The target is the cobalamin biosynthesis protein CbiX from Rhodocyclales, possibly just one domain of it.

Target sequence: MDALILLAHGARDPDWAAPLRRLQEVVGRQTDAEVHLAFLEFMLPTLPVAIDTAVERGASRISVLPVFLAQSGHVKRDLPEILAQAQSRHPQVSLDLYPALGEAPEVIAALAAAALRAHDGA

Starting minibinder: LREAIARTYREYKSYYNANKLAKRRSKYEIKDLKEEIKERKERGGTEEDKAQDKLDKEEIKDLKEDIKAKKKLIKEIPIILAILAILYILAA

This is the structural model for those sequences.
Amino acid sequence: MDALILLAHGARDPDWAAPLRRLQEVVGRQTDAEVHLAFLEFMLPTLPVAIDTAVERGASRISVLPVFLAQSGHVKRDLPEILAQAQSRHPQVSLDLYPALGEAPEVIAALAAAALRAHDGA
Amino acid sequence: LREAIARTYREYKSYYNANKLAKRRSKYEIKDLKEEIKERKERGGTEEDKAQDKLDKEEIKDLKEDIKAKKKLIKEIPIILAILAILYILAA
């Protein structure tokens, strides 16, 4: 079974995550993979726990997808270490870190279209 | 019962570690922003540089509030872990 982990920063404000939970729901309706939401700070579950949970539920392939527009070099350093430790705990699982969504051309195009639509008053 | 306690313990330990790591990231981000402000001032700062300095100083202020919140979590979570450890030992 496949699992997709949507990774978000997290924030002190609990309402911050509402758009991310909506994204989780939309993606979940379009795939047979289990879709999880995980956070780097302030919020639960953490990324390591989300990975462990997906494996416990029977995942053999796990994709970690950062839902960021941009990320600092400090986050880029921390993520590979987190995944390496998780891979060590689960040597039989395929665990991959994907580029942040903000780097995808189709995401940039969608954001631009939405921005122009808002400017035009539609 | 013991399994549920152990799961909760692991979750809070991971939460503690995640927030310690995030606090370290916030400290380095503040350091990087301060260095950028210093460099722009040393080269004679344009009006665009001065506007960016103001934005960076406001981001530093927000990062300091994040660090304060993380310090509170890092102080409180070990108490929760100790309680869970005692409950695990006492579980029949």

Every structure and binding effect described here was predicted by computer, not measured.

The first mutant was R7K+L21F+G45E. Binder Leu21 rested against target Asp78, while binder Arg7 and Gly45 had no steady contacts. Following these mutations, predicted binding was greatly reduced, and the starting design remained the parent. The mutant could not be placed reliably on the target, and no single mutation could be blamed.

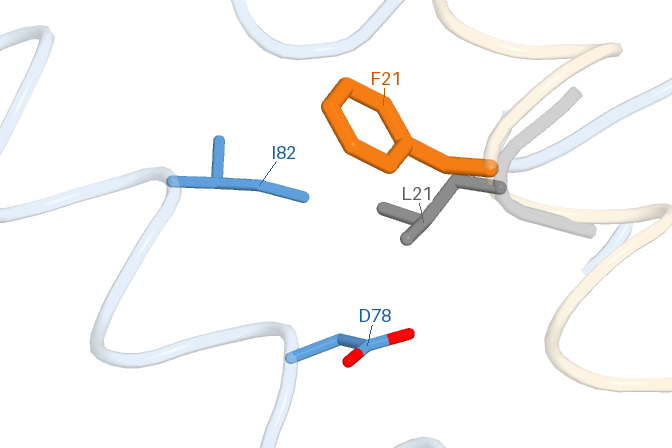
L21F near target Asp78 and Ile82, with the old side chain gray, the new one orange and target residues blue. Only one of the repeated predictions is pictured each time, with dashes for its possible hydrogen bonds; the discussion ignores those that don't recur across predictions.

Y28R replaced a binder tyrosine that lay against target His74. It left the design a weaker binder in the prediction and was dropped. Arg28 still touched His74 but sat near target Arg77, and binder Arg24 lost its salt bridge to target Asp78. Repulsion between the neighboring positive charges may have contributed.

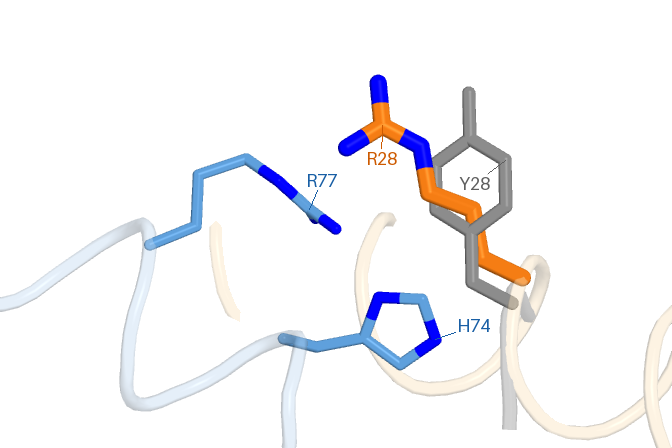
Y28R with target His74 and Arg77.

K70L changed a lysine in the binder's second helix that touched target Phe42 and formed a salt bridge with target Glu41. Relative to the parent, modelled binding improved, and this mutant became the new parent. Leu70 kept the Phe42 contact, binder Arg25 took up a salt bridge to Glu41, and binder Tyr15 gained contact with target Met43. A nonpolar side chain probably suited the aromatic ring better, particularly with another residue available to pair with the glutamate.

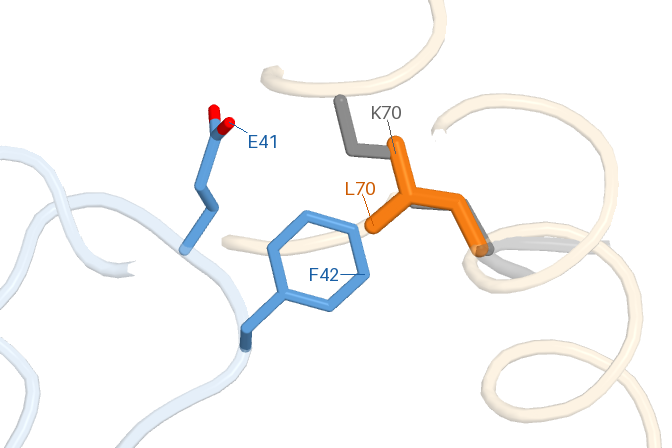
K70L with target Glu41 and Phe42.

G45A altered a binder loop glycine that had no steady contact with the target. The computation classed it as affinity-preserving, and the parent was kept. Ala45 made no contact either, and the loop apparently had room for a methyl group.

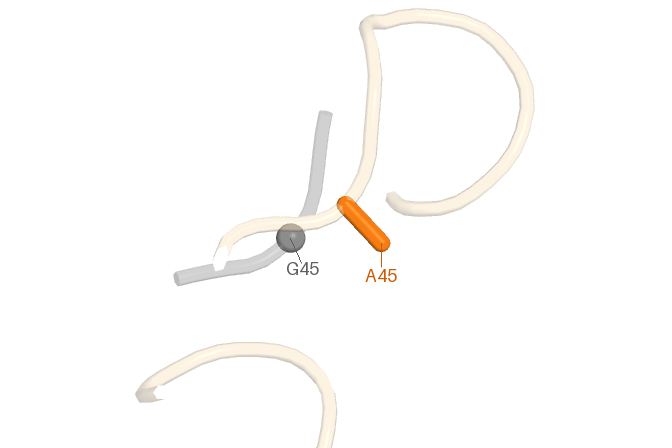
G45A, with no target residue close enough to be drawn.

E11L+A18V+L21R changed the binder's first helix, where Glu11 grazed target Val49, Ala18 grazed target Leu40 and Thr46, and Leu21 grazed target Asp78. After these mutations, computed binding fell sharply, and they were discarded. No dependable complex emerged. Valine may have crowded the space around position 18, but its effect was not isolated.

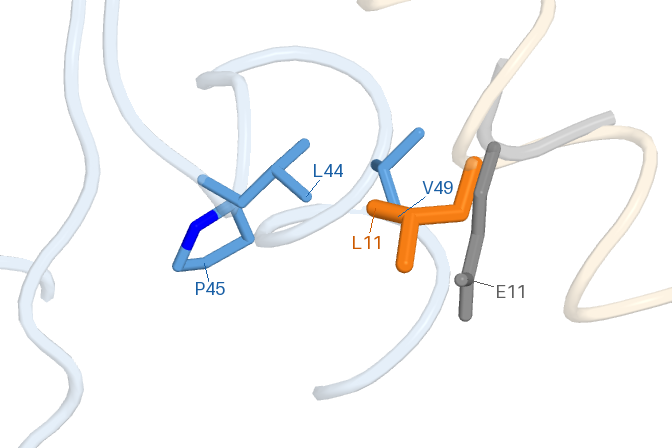
E11L with target Leu44, Pro45 and Val49.

N19D altered the binder asparagine that hydrogen-bonded to the backbone of target Phe42. It made the design a far weaker predicted binder, with no reliable placement, and was rejected. Aspartate has nearly the same shape as asparagine, but it carries a negative charge and lacks the amide's hydrogen-bond donor. It probably could not maintain the backbone bond, and nearby target Glu41 may have repelled it.

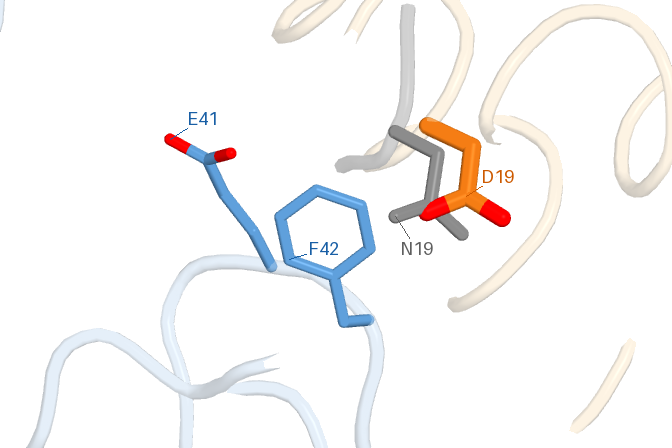
N19D with target Glu41 and Phe42.

R7D reversed the charge of binder Arg7, which had no steady target partner. Compared with the parent, predicted binding was essentially unchanged, so Arg7 stayed. Asp7 found no partner either, suggesting that charge here mattered little in this parent.

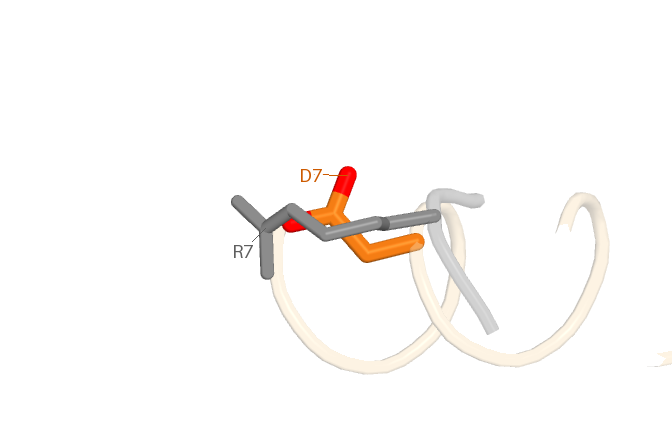
R7D, with no target residue within drawing range.

L70V shortened the binder leucine that leaned on target Phe42. This variant was predicted to be strongly affinity-lowering and was set aside. With no trustworthy complex to inspect, the cause was uncertain. Valine may have been too short to reach the ring, and its branching next to the backbone also suits a helix less well.

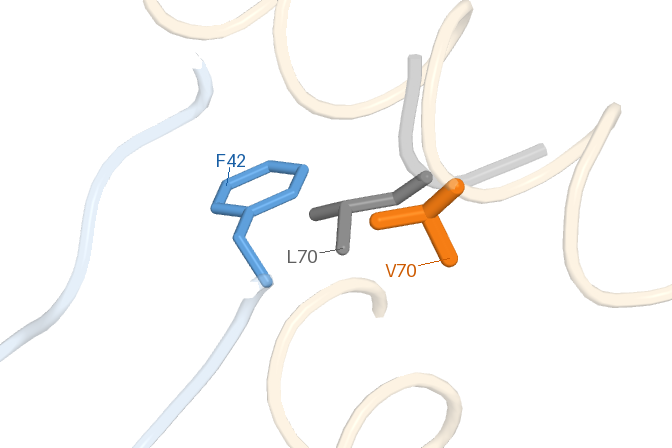
L70V with target Phe42.

L70F put an aromatic ring in place of the same leucine beside target Phe42. Following this mutation, modelled binding was about the same, and Leu70 was retained. Phe70 touched both Phe42 and target Glu41. Leucine's reach seemed sufficient, with the extra bulk tolerated but unrewarded.

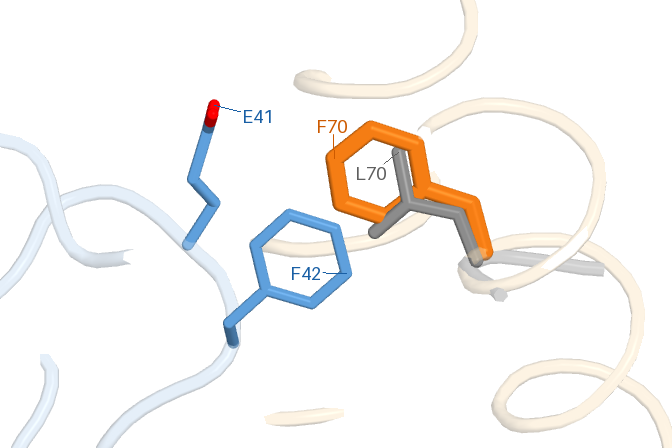
L70F with target Glu41 and Phe42.

R25Q replaced the binder arginine that formed salt bridges with target Glu41 and Asp78 and lay against His74, Val75 and Asp78. It left a much weaker binder by prediction and was not kept. Gln25 still touched His74 and hydrogen-bonded to Asp78, but the salt bridges and the Val75 contact were gone. Linking the two acidic residues probably required arginine's length and positive charge.

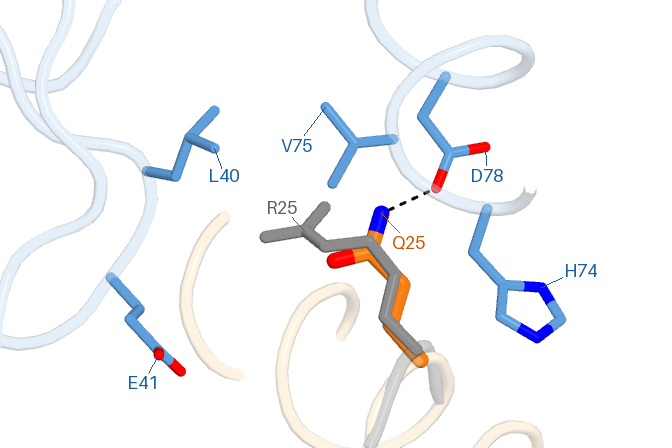
R25Q with target Leu40, Glu41, His74, Val75 and Asp78.

D62N neutralized a second-helix binder aspartate that formed a salt bridge with target Arg12. Against the parent, computed binding held steady, and the mutation was not adopted. Asn62 hydrogen-bonded to Arg12 instead. Either that bond was an adequate substitute or the salt bridge had contributed little.

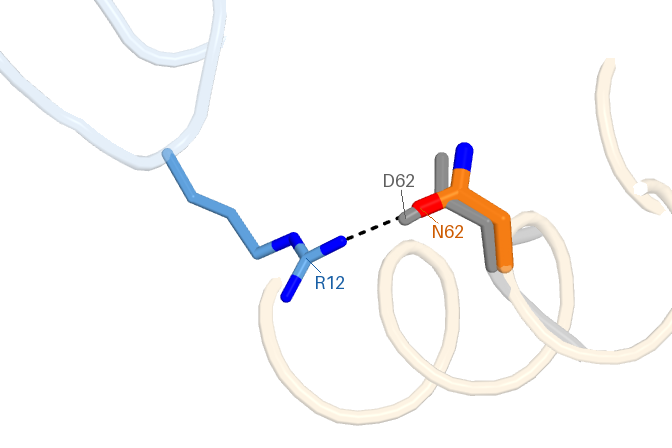
D62N with target Arg12.

In A18T+N19L+L73E, the original binder Ala18 had brushed target Leu40 and Thr46, Asn19 had bonded to the target Phe42 backbone, and Leu73 had touched Phe42. The prediction marked this variant as severely affinity-lowering, and the parent stood. Its position on the target was unresolved. Losing the Asn19 amide was a plausible cause, given N19D, though a larger residue at 18 or a charge beside Phe42 could also have hurt.

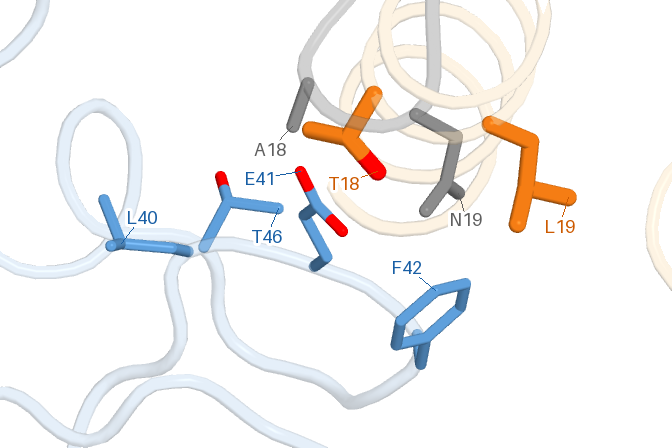
A18T and N19L with target Leu40, Glu41, Phe42 and Thr46.

S14I+A18N+L70W enlarged binder Ser14, which hydrogen-bonded to target Thr46; Ala18, which lightly touched target Leu40 and Thr46; and Leu70, which met target Phe42. With these mutations, predicted binding dropped steeply, and none was carried forward. No convincing complex formed in the model. Isoleucine could not supply serine's hydrogen bond, and any of the larger side chains might have caused crowding.

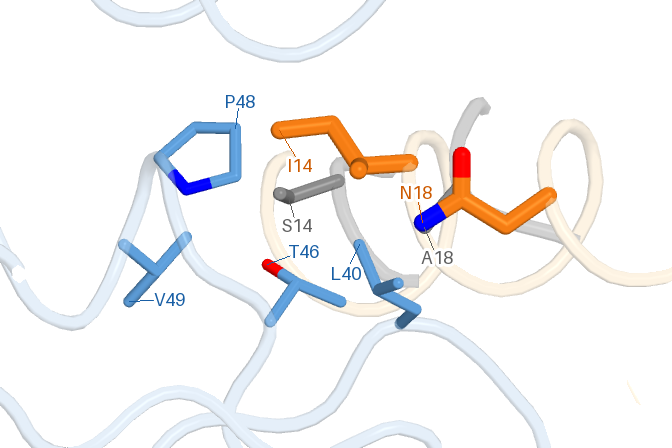
S14I and A18N with target Leu40, Thr46, Pro48 and Val49.

Y28R was then tried on the K70L parent, again replacing the binder tyrosine beside target His74. This time it left a roughly equally good binder in the model, and Tyr28 stayed. Arg28 touched His74, and binder Leu21 settled against target Asp78. Neither the close approach to target Arg77 nor the loss of binder Arg24's salt bridge recurred, which suggested that the earlier cost depended on the surrounding design.

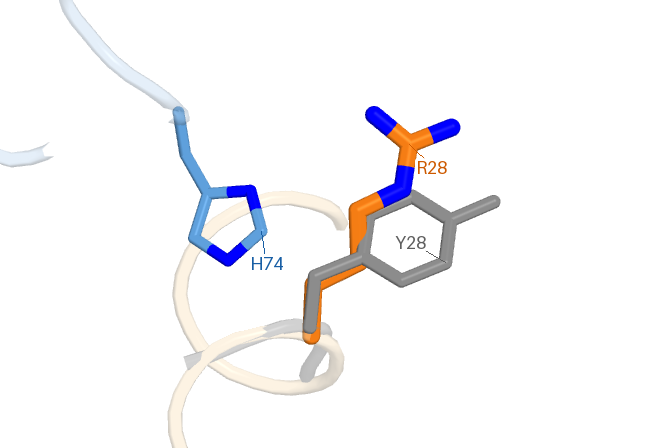
Y28R with target His74.

L21A+A22G+D66V changed both binder helices. Leu21 had grazed target Asp78, and Ala22 had touched target Glu41. Asp66 had formed a salt bridge with target Arg12 and touched Phe42, but also sat near the like-charged Glu41. Relative to the parent, predicted binding improved, and this mutant became the parent.

Ala21 and Gly22 only brushed Asp78 and Glu41, respectively, while Val66 lay against Phe42. The salt bridges from binder positions 62 and 66 to Arg12 disappeared. Removing a repulsive charge and giving Phe42 another nonpolar neighbor may have outweighed that loss, although the smaller residues at 21 and 22 could also have helped.

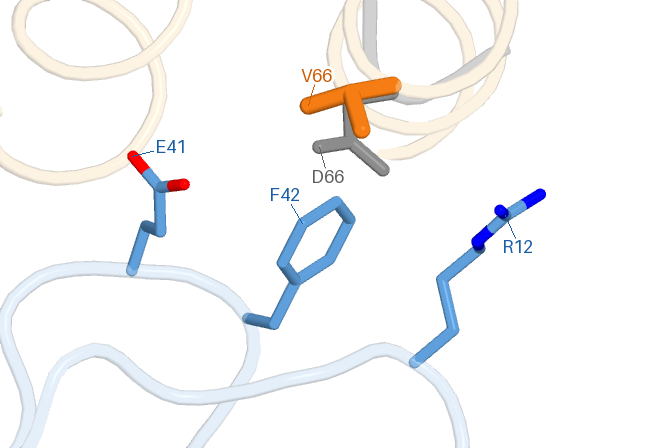
D66V with target Arg12, Glu41 and Phe42.

L70K restored the original lysine in place of the binder leucine touching target Phe42. The variant was computed to be affinity-lowering, so Leu70 remained. Lys70 touched Phe42 and regained the salt bridge to target Glu41, yet this did not compensate. The preference for leucine over lysine thus held in a second background, probably reflecting the nonpolar surface of Phe42.

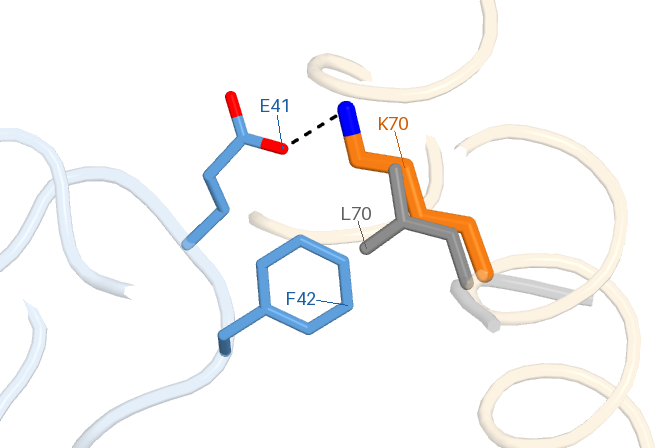
L70K with target Glu41 and Phe42.

N19V+R24E+L73R replaced binder Asn19, bonded to the target Phe42 backbone; Arg24, paired with target Asp78; and Leu73, resting on Phe42. Following these mutations, modelled binding was drastically reduced, and the parent was kept. The mutant had no reliable placement. Each change was suspect: valine lacked the amide, glutamate would face another acid, and arginine brought charge to a nonpolar contact.

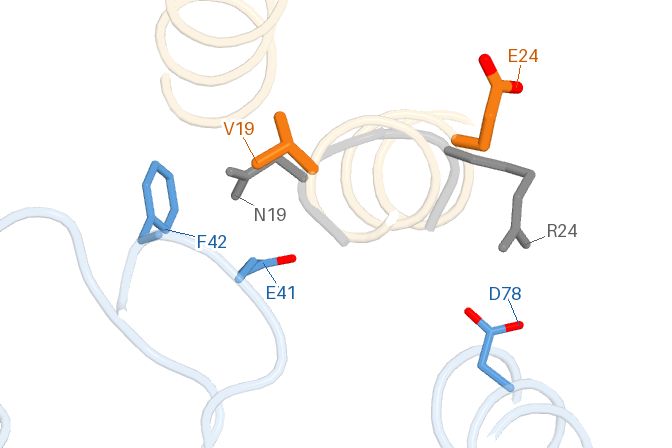
N19V and R24E laid onto the parent's pose, with target Glu41, Phe42 and Asp78.

The best design overall carried L21A+A22G+D66V+K70L. It was predicted to bind far better than the starting design, and its interface was modelled with confidence.

Final sequence: LREAIARTYREYKSYYNANKAGKRRSKYEIKDLKEEIKERKERGGTEEDKAQDKLDKEEIKDLKEVIKALKKLIKEIPIILAILAILYILAA

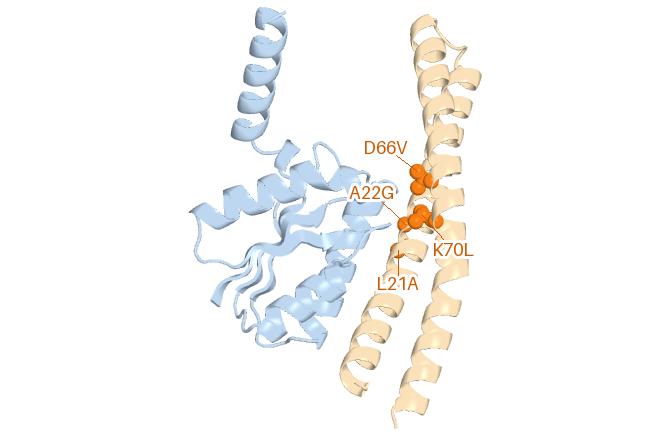
The final complex, with the target pale blue, the binder pale orange and side chains that differ from the start as orange spheres.

The predictions favored surrounding the target's loop residue Phe42 with nonpolar side chains, supplied by binder Tyr15, Val66, Ala69, Leu70 and Leu73. Position 70 did best with leucine or phenylalanine, worse with lysine and far worse with valine. The backbone of Phe42 was best served by the amide of binder Asn19, since every mutant lacking it fared badly. Near target Thr46, the favored designs kept small residues, binder Ser14 for its hydrogen bond and Ala18, although neither was changed alone.

The predictions also favored a long, positive side chain at binder position 25 to span target Glu41 and Asp78, with binder Arg24 also pairing with Asp78. Binder Tyr28 and Asp32 met target His74, and binder Glu29 bonded to target Ser72, but the two acids went untested. Binder Arg7 reached target Glu56 in the final model, though its charge had earlier seemed unimportant. Salt bridges to target Arg12 appeared dispensable. The changes to avoid, on these predictions, were removing the Asn19 amide, neutralizing Arg25, shortening Leu70 and, more tentatively, placing like charges beside target Glu41 or Arg77.